The target is a DUF3630 family protein from Shewanella, or possibly one domain of it. Its sequence is: MTIHWPLLLKAANDKQLMLLDSQEDWLAERDHLKAEALTLIDSQGISYHCQGGVILASGKQIPLSEVVLWVSDYACQNGHFCSAKIGADSLAQLFEMVRYLEAQ

The site pairs a loop, bearing exposed backbone groups and mostly nonpolar side chains, with the face of a neighboring helix. The binder is a helical miniprotein of 63 residues, which starts as: SRENFTEEERAAAKEMADKIYDLFYAGKAKSEEEAEEYLRFLKMFFPDLVELALEYLEERLAQ

Co-folded model of the target and the binder:
Amino acid sequence: MTIHWPLLLKAANDKQLMLLDSQEDWLAERDHLKAEALTLIDSQGISYHCQGGVILASGKQIPLSEVVLWVSDYACQNGHFCSAKIGADSLAQLFEMVRYLEAQ
Amino acid sequence: SRENFTEEERAAAKEMADKIYDLFYAGKAKSEEEAEEYLRFLKMFFPDLVELALEYLEERLAQ
Repeated sequence: MTIHWPLLLKAANDKQLMLLDSQEDWLAERDHLKAEALTLIDSQGISYHCQGGVILASGKQIPLSEVVLWVSDYACQNGHFCSAKIGADSLAQLFEMVRYLEAQ
Repeated sequence: SRENFTEEERAAAKEMADKIYDLFYAGKAKSEEEAEEYLRFLKMFFPDLVELALEYLEERLAQ
């Protein structure tokens, strides 16, 4: 299994998003994330889940429109852009938006 | 023109204009880089709304 970094990580219960740029970044975050229900999507749109601290392919493809909703909800939850339509045409652009929002 | 936007879009553009004002004119940016990065981000991801936001900002600055 080859992960196409970066990964976008979505927590199921609180609509938090995080970008992980490498296996090293995952390992640094793993211990406080491993108890959560996680959905992960790589730069090519391949989805994963986490079991026992291990990232496993889920075989599910997540459409771009769903990821747009995740990013919109994340932005609005952080007090930004609640009524704005995101002009993203790719996962790369959506990942860039999450990176910007994380740095706020 | 503003008539080509929904009420929700106009509200979002006003929020953008307020933050641009805060960062560029009200001294609320941590750095000049922060203010410029925000505007670059808006132009990249919200190109139509940022133009409306700049119209609102212009009106505010003219008062």

Every effect described here rests on a computed assessment of a predicted complex, so neither structures nor outcomes are measurements.

At the outset, the binder's Phe46 lies against Phe81, Ala84, Lys85 and Ile86 of the target loop and Met97 of the target helix. Binder Phe45 makes a backbone hydrogen bond to target Gly87, while binder Phe41 covers target Met97 and Tyr100. Each design is made from, and compared with, the best so far, called the incumbent. Substitutions are always in the binder.

The first design, Leu49Phe, ranks higher than the start. In the binder's third helix, leucine touches only target Ala84, whereas phenylalanine also reaches Lys85. A lysine's long hydrocarbon stem can support an aromatic ring, and this wider contact probably accounts for the gain. Phe49 is carried forward.

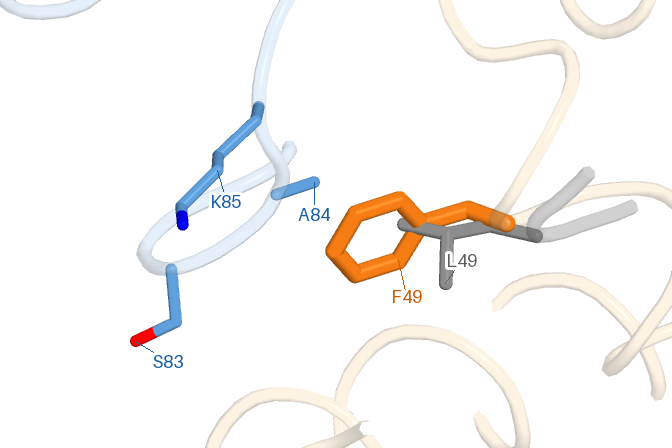
Leu49Phe beside target Ser83, Ala84 and Lys85, with the old side chain gray, the new one orange and the target's residues blue. In every panel, a dashed line is a polar contact in that particular model; some don't hold up in repeat predictions, and the text doesn't count them.

With Glu9Thr, the design ranks lower. Glu9, in the binder's first helix, forms a salt bridge with target Lys85, but threonine makes no lasting contact. The short, branched side chain seems unable to engage the loop from here, and Glu9 stays.

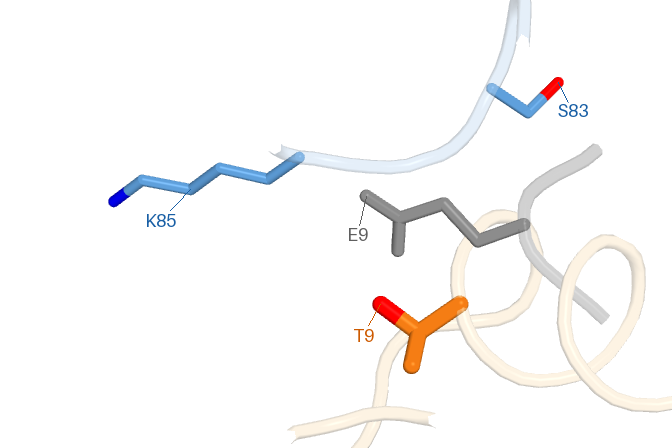
Glu9Thr near target Ser83 and Lys85.

Phe45Val and Phe46Asp together rank far lower, leaving no reliable model of the complex. These positions lie in the loop after the binder's second helix, and their rings span the site from target Phe81 to Met97. Removing both plausibly strips away too much nonpolar surface, though their shares cannot be separated.

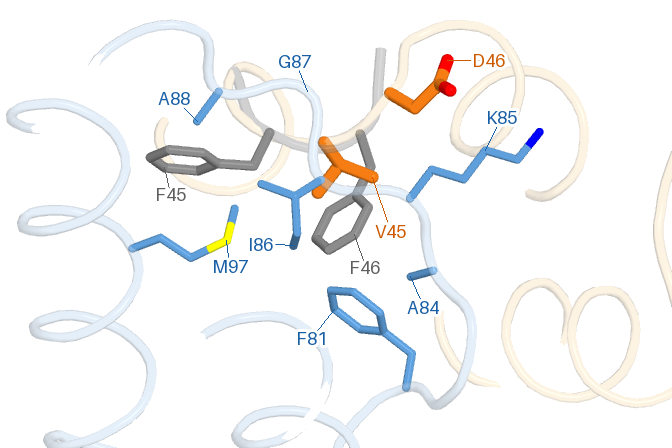
Phe45Val and Phe46Asp with target Phe81, Ala84 to Ala88 and Met97.

Asn4Glu leaves the ranking essentially unchanged. Neither side chain, in the loop at the binder's amino terminus, keeps contact with the target, so the added charge has no evident partner. The incumbent stands.

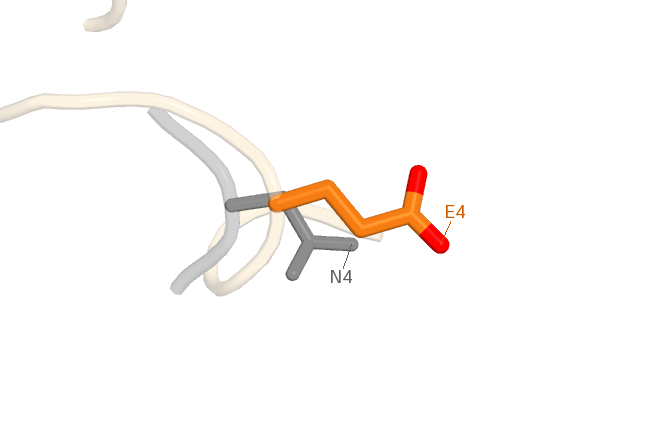
Asn4Glu, with no target residue near enough to draw.

A design combining Glu9Trp and Met44Asn ranks lower. Tryptophan rests on target Lys85 but cannot reproduce the salt bridge. At the end of the binder's second helix, asparagine gives up methionine's glancing contact with target Glu96. Either loss could contribute, and neither substitution is kept.

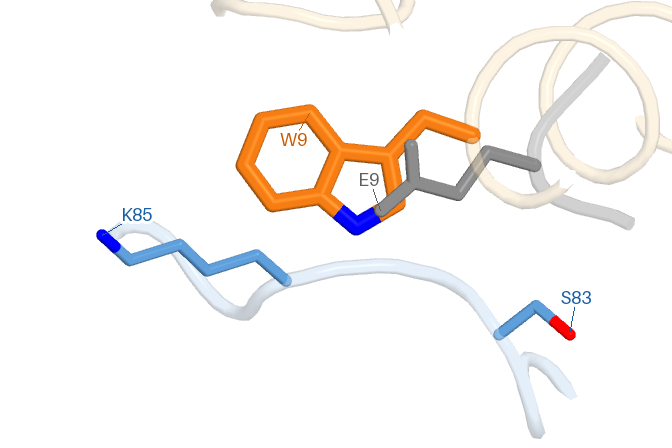
Glu9Trp near target Ser83 and Lys85.

Met16Trp with Phe46Tyr also ranks lower. In the binder's first helix, residue 16 trades contact with target Phe81 for Ala84. Tyr46 hydrogen-bonds to the backbone of Phe81 and touches Ala84, but loses phenylalanine's packing on Phe81, Lys85, Ile86 and Met97. Binder Phe49 also leaves Lys85. The lost packing appears to outweigh the additions, including a salt bridge from binder Arg40 to target Glu96.

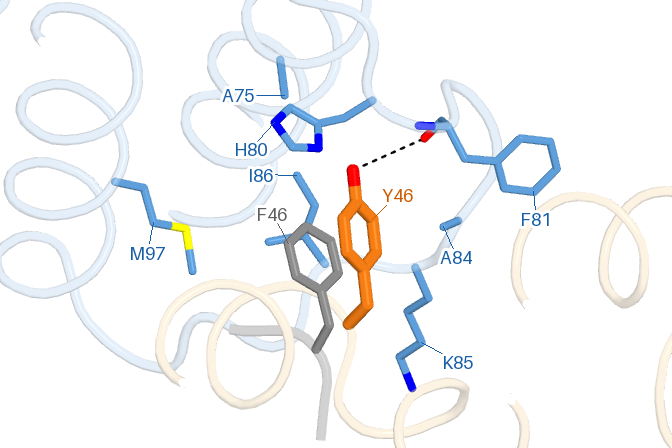
Phe46Tyr among target His80, Phe81, Ala84, Lys85, Ile86 and Met97.

The pair Phe46Glu and Tyr56Phe ranks higher. Residue 56, in the binder's third helix, has no steady target contact in either form. Glu46 abandons the ring's broad packing, lies against target Lys85 and Gly87, and bonds backbone to backbone with Lys85.

The binder also shifts. Its Phe45 gives up the bond to target Gly87, and Met44 now pairs with the backbone of Gly87 and Ala88 while covering Gln93, Glu96 and Met97. Binder Phe5 and Glu9 pack on Lys85. An acid may suit the surroundings of this lysine and encourage the new fit, although Glu46 shows no salt bridge and its effect is not isolated. Both substitutions enter the incumbent.

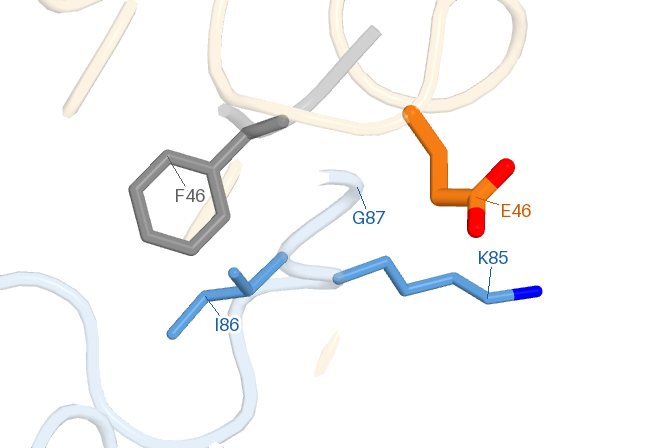
Phe46Glu beside target Lys85, Ile86 and Gly87, with the old binder laid onto the new pose.

Glu15Trp ranks about level with the incumbent. From the binder's first helix, glutamate hydrogen-bonds to target His80 and the backbone of Phe81. Tryptophan bonds to the backbone of His80 and packs on both residues. Binder Phe45 gains contact with Phe81 as Tyr38 loses it, and binder Lys19 loses a hydrogen bond to target Tyr100. The exchanges seem to balance, and Trp15 is not adopted.

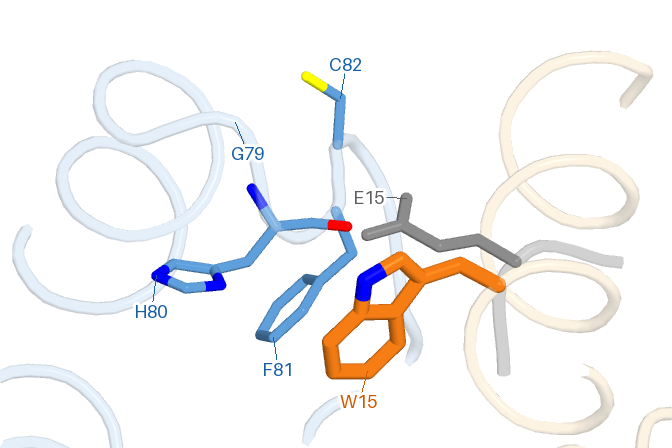
Glu15Trp beside target Gly79, His80, Phe81 and Cys82.

Met16Ile combined with Phe49Asn ranks far lower. Isoleucine sits more fully on target Phe81 than methionine did, but asparagine only grazes Ala84 and leaves Lys85, as do binder Phe5 and Glu9. Given the earlier benefit of Phe49, loss of the packing around this lysine is the likelier cause, though Ile16 may share the responsibility.

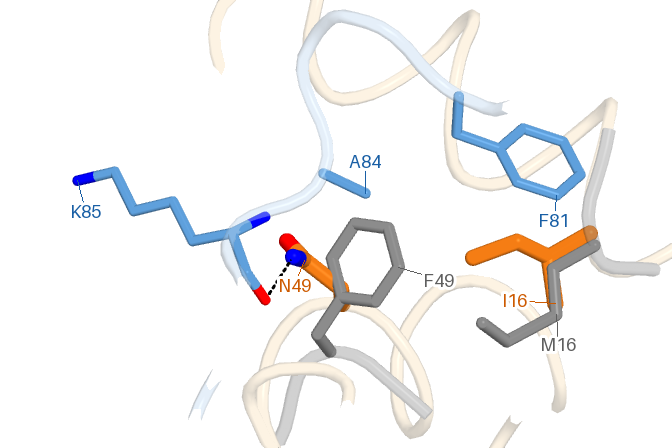
Met16Ile and Phe49Asn with target Phe81, Ala84 and Lys85.

Met44Tyr and Glu46Met likewise rank far lower, and the prediction settles on no dependable arrangement. Both original residues hydrogen-bond to the target loop through their backbones. Any of these side chains would allow such bonds in principle, but a rigid ring at 44 or the missing acid at 46 may disturb the fit that aligns them.

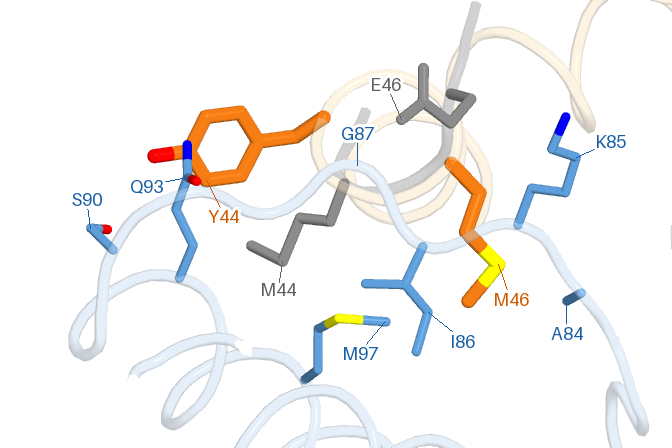
Met44Tyr and Glu46Met, laid onto the earlier pose, near target Ala84 to Gly87, Gln93 and Met97.

For Glu15Leu, the ranking is higher. Leucine gives up glutamate's bonds to target His80 and Phe81 and makes no steady contact of its own. Binder Lys19 loses hydrogen bonds to target Tyr100 and Gln104, and Phe45 replaces Tyr38 against Phe81. Tryptophan produced much the same rearrangement without a gain, so the contacts do not explain this result. Leu15 is retained.

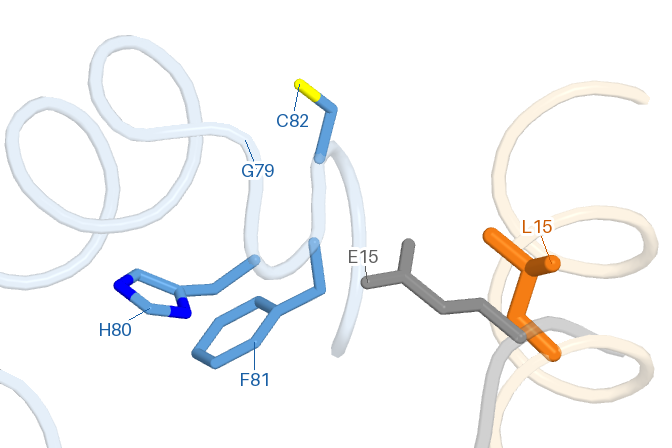
Glu15Leu near target Gly79, His80, Phe81 and Cys82.

Tyr38His ranks far lower. Tyrosine, in the binder's second helix, only brushes target Tyr100, whereas histidine hydrogen-bonds to it, and binder Met16 gains contact with Phe81. These additions do not account for the fall. Perhaps the larger ring supports the binder's own packing, and Tyr38 remains.

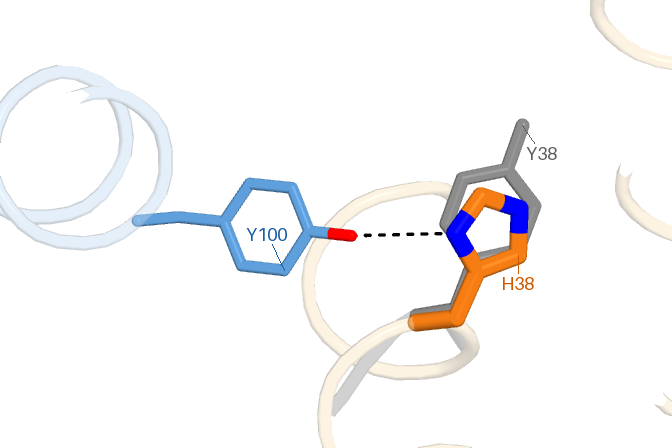
Tyr38His beside target Tyr100.

Met44Arg with Phe45Glu ranks far lower too, and yields no trustworthy placement of the binder. In the incumbent, Met44 lies along the target helix, and Phe45 contacts target Phe81, Ala84, Ile86 and Met97, much as Phe46 once did. Placing two charges against this largely nonpolar surface probably costs both packing and hydration.

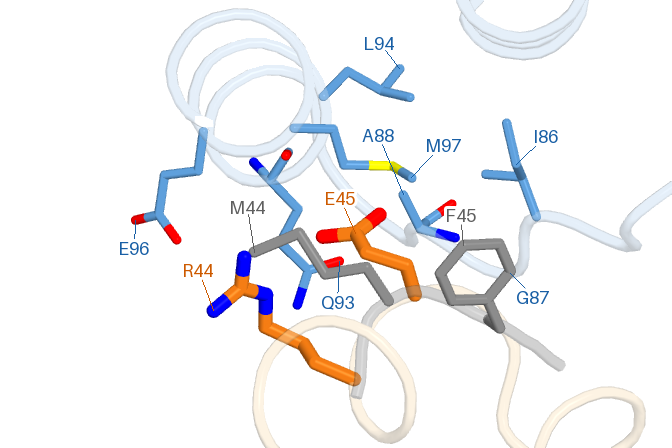
Met44Arg and Phe45Glu, laid onto the earlier pose, near target Ile86 to Ala88, Gln93, Glu96 and Met97.

A design carrying Glu9Asn and Glu37Lys ranks higher. In the shifted pose, Glu9 packs on target Ser83 and Lys85. Asparagine keeps the Lys85 contact and adds a hydrogen bond to the backbone of Ser83, a task well suited to its amide. Residue 37, in the binder's second helix, rests on target Tyr100 before and after. The new bond is a plausible source of the gain, but the charge reversal could also help. Both are carried forward.

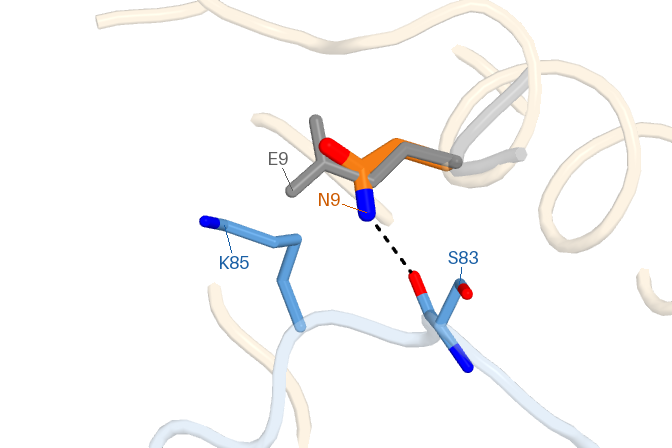
Glu9Asn beside target Ser83 and Lys85.

Glu46Tyr ranks far lower, with no convincing complex predicted. Glutamate lies against target Lys85 and shares a backbone bond with it. An aromatic residue served here in the starting pose, but Phe45 now occupies much of that surface, and a second ring may compete for it.

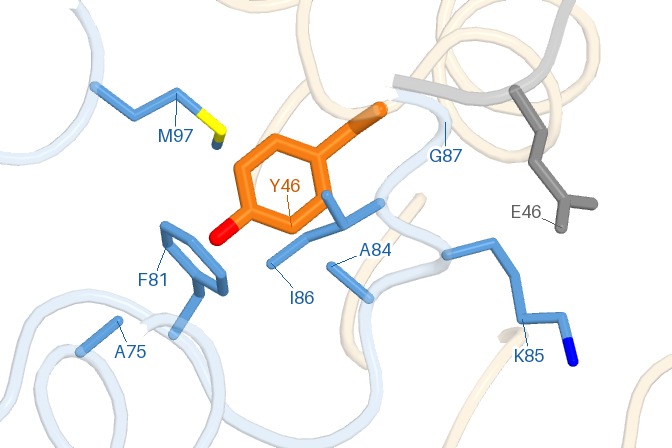
Glu46Tyr, laid onto the earlier pose, near target Phe81, Ala84 to Gly87 and Met97.

Glu46Arg also ranks far lower and leaves the binder's position unresolved. It would put a positive charge beside target Lys85, where repulsion is likely. Together with the tyrosine result, this suggests that the shifted pose depends on the glutamate side chain, even though its hydrogen bond runs through the backbone.

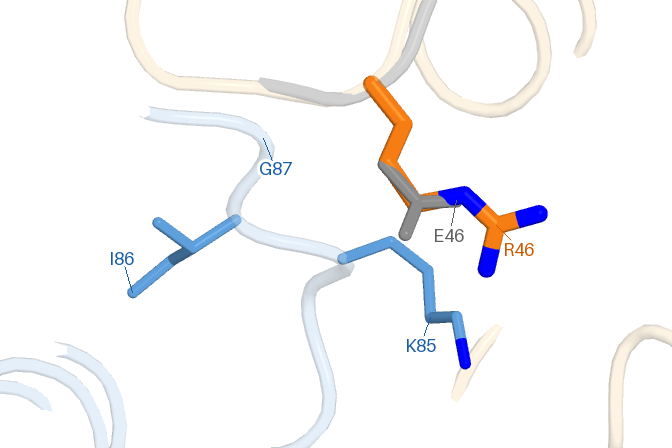
Glu46Arg, laid onto the earlier pose, beside target Lys85, Ile86 and Gly87.

The best design overall carries Glu9Asn, Glu15Leu, Glu37Lys, Phe46Glu, Leu49Phe and Tyr56Phe. It ranks far higher than the start, and its interface is predicted with confidence. Its sequence is: SRENFTEENRAAAKLMADKIYDLFYAGKAKSEEEAEKYLRFLKMFEPDFVELALEFLEERLAQ

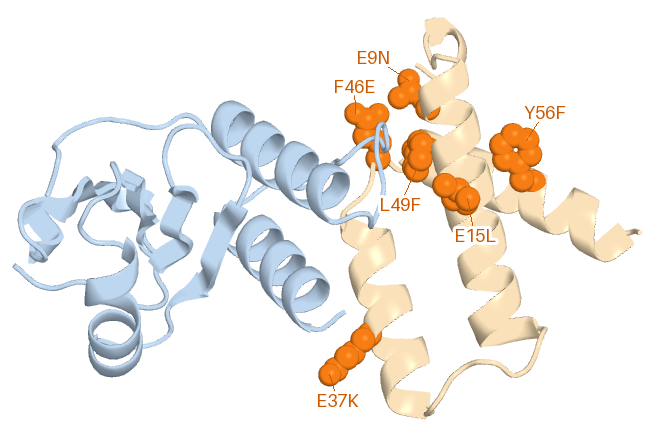
The final complex, with the target pale blue, the binder pale orange and the side chains that differ from the start as orange spheres.

The predictions favor a binder that covers the target's nonpolar patch and follows the backbone of its loop. Binder Phe41 and Phe45 supply aromatic cover for target Phe81 and Met97, the former extending to Tyr100 and Leu101, the latter to Ala84 and Ile86. A flexible, nonpolar Met44 lies on the target helix and pairs with the backbone of Gly87 and Ala88. Around target Lys85, the favored arrangement has glutamate at binder position 46, phenylalanine at 49 and 5, and an asparagine at 9 that bonds to the backbone of Ser83. Tyrosine is preferred to histidine at 38, and leucine does best at 15 despite making no steady contact.

The same predictions disfavor tyrosine or arginine at 46, threonine at 9, and combinations that remove the ring at 45 or 49 or put charges at 44 and 45. They also give little reason to pursue an extra hydrogen bond at the expense of established packing.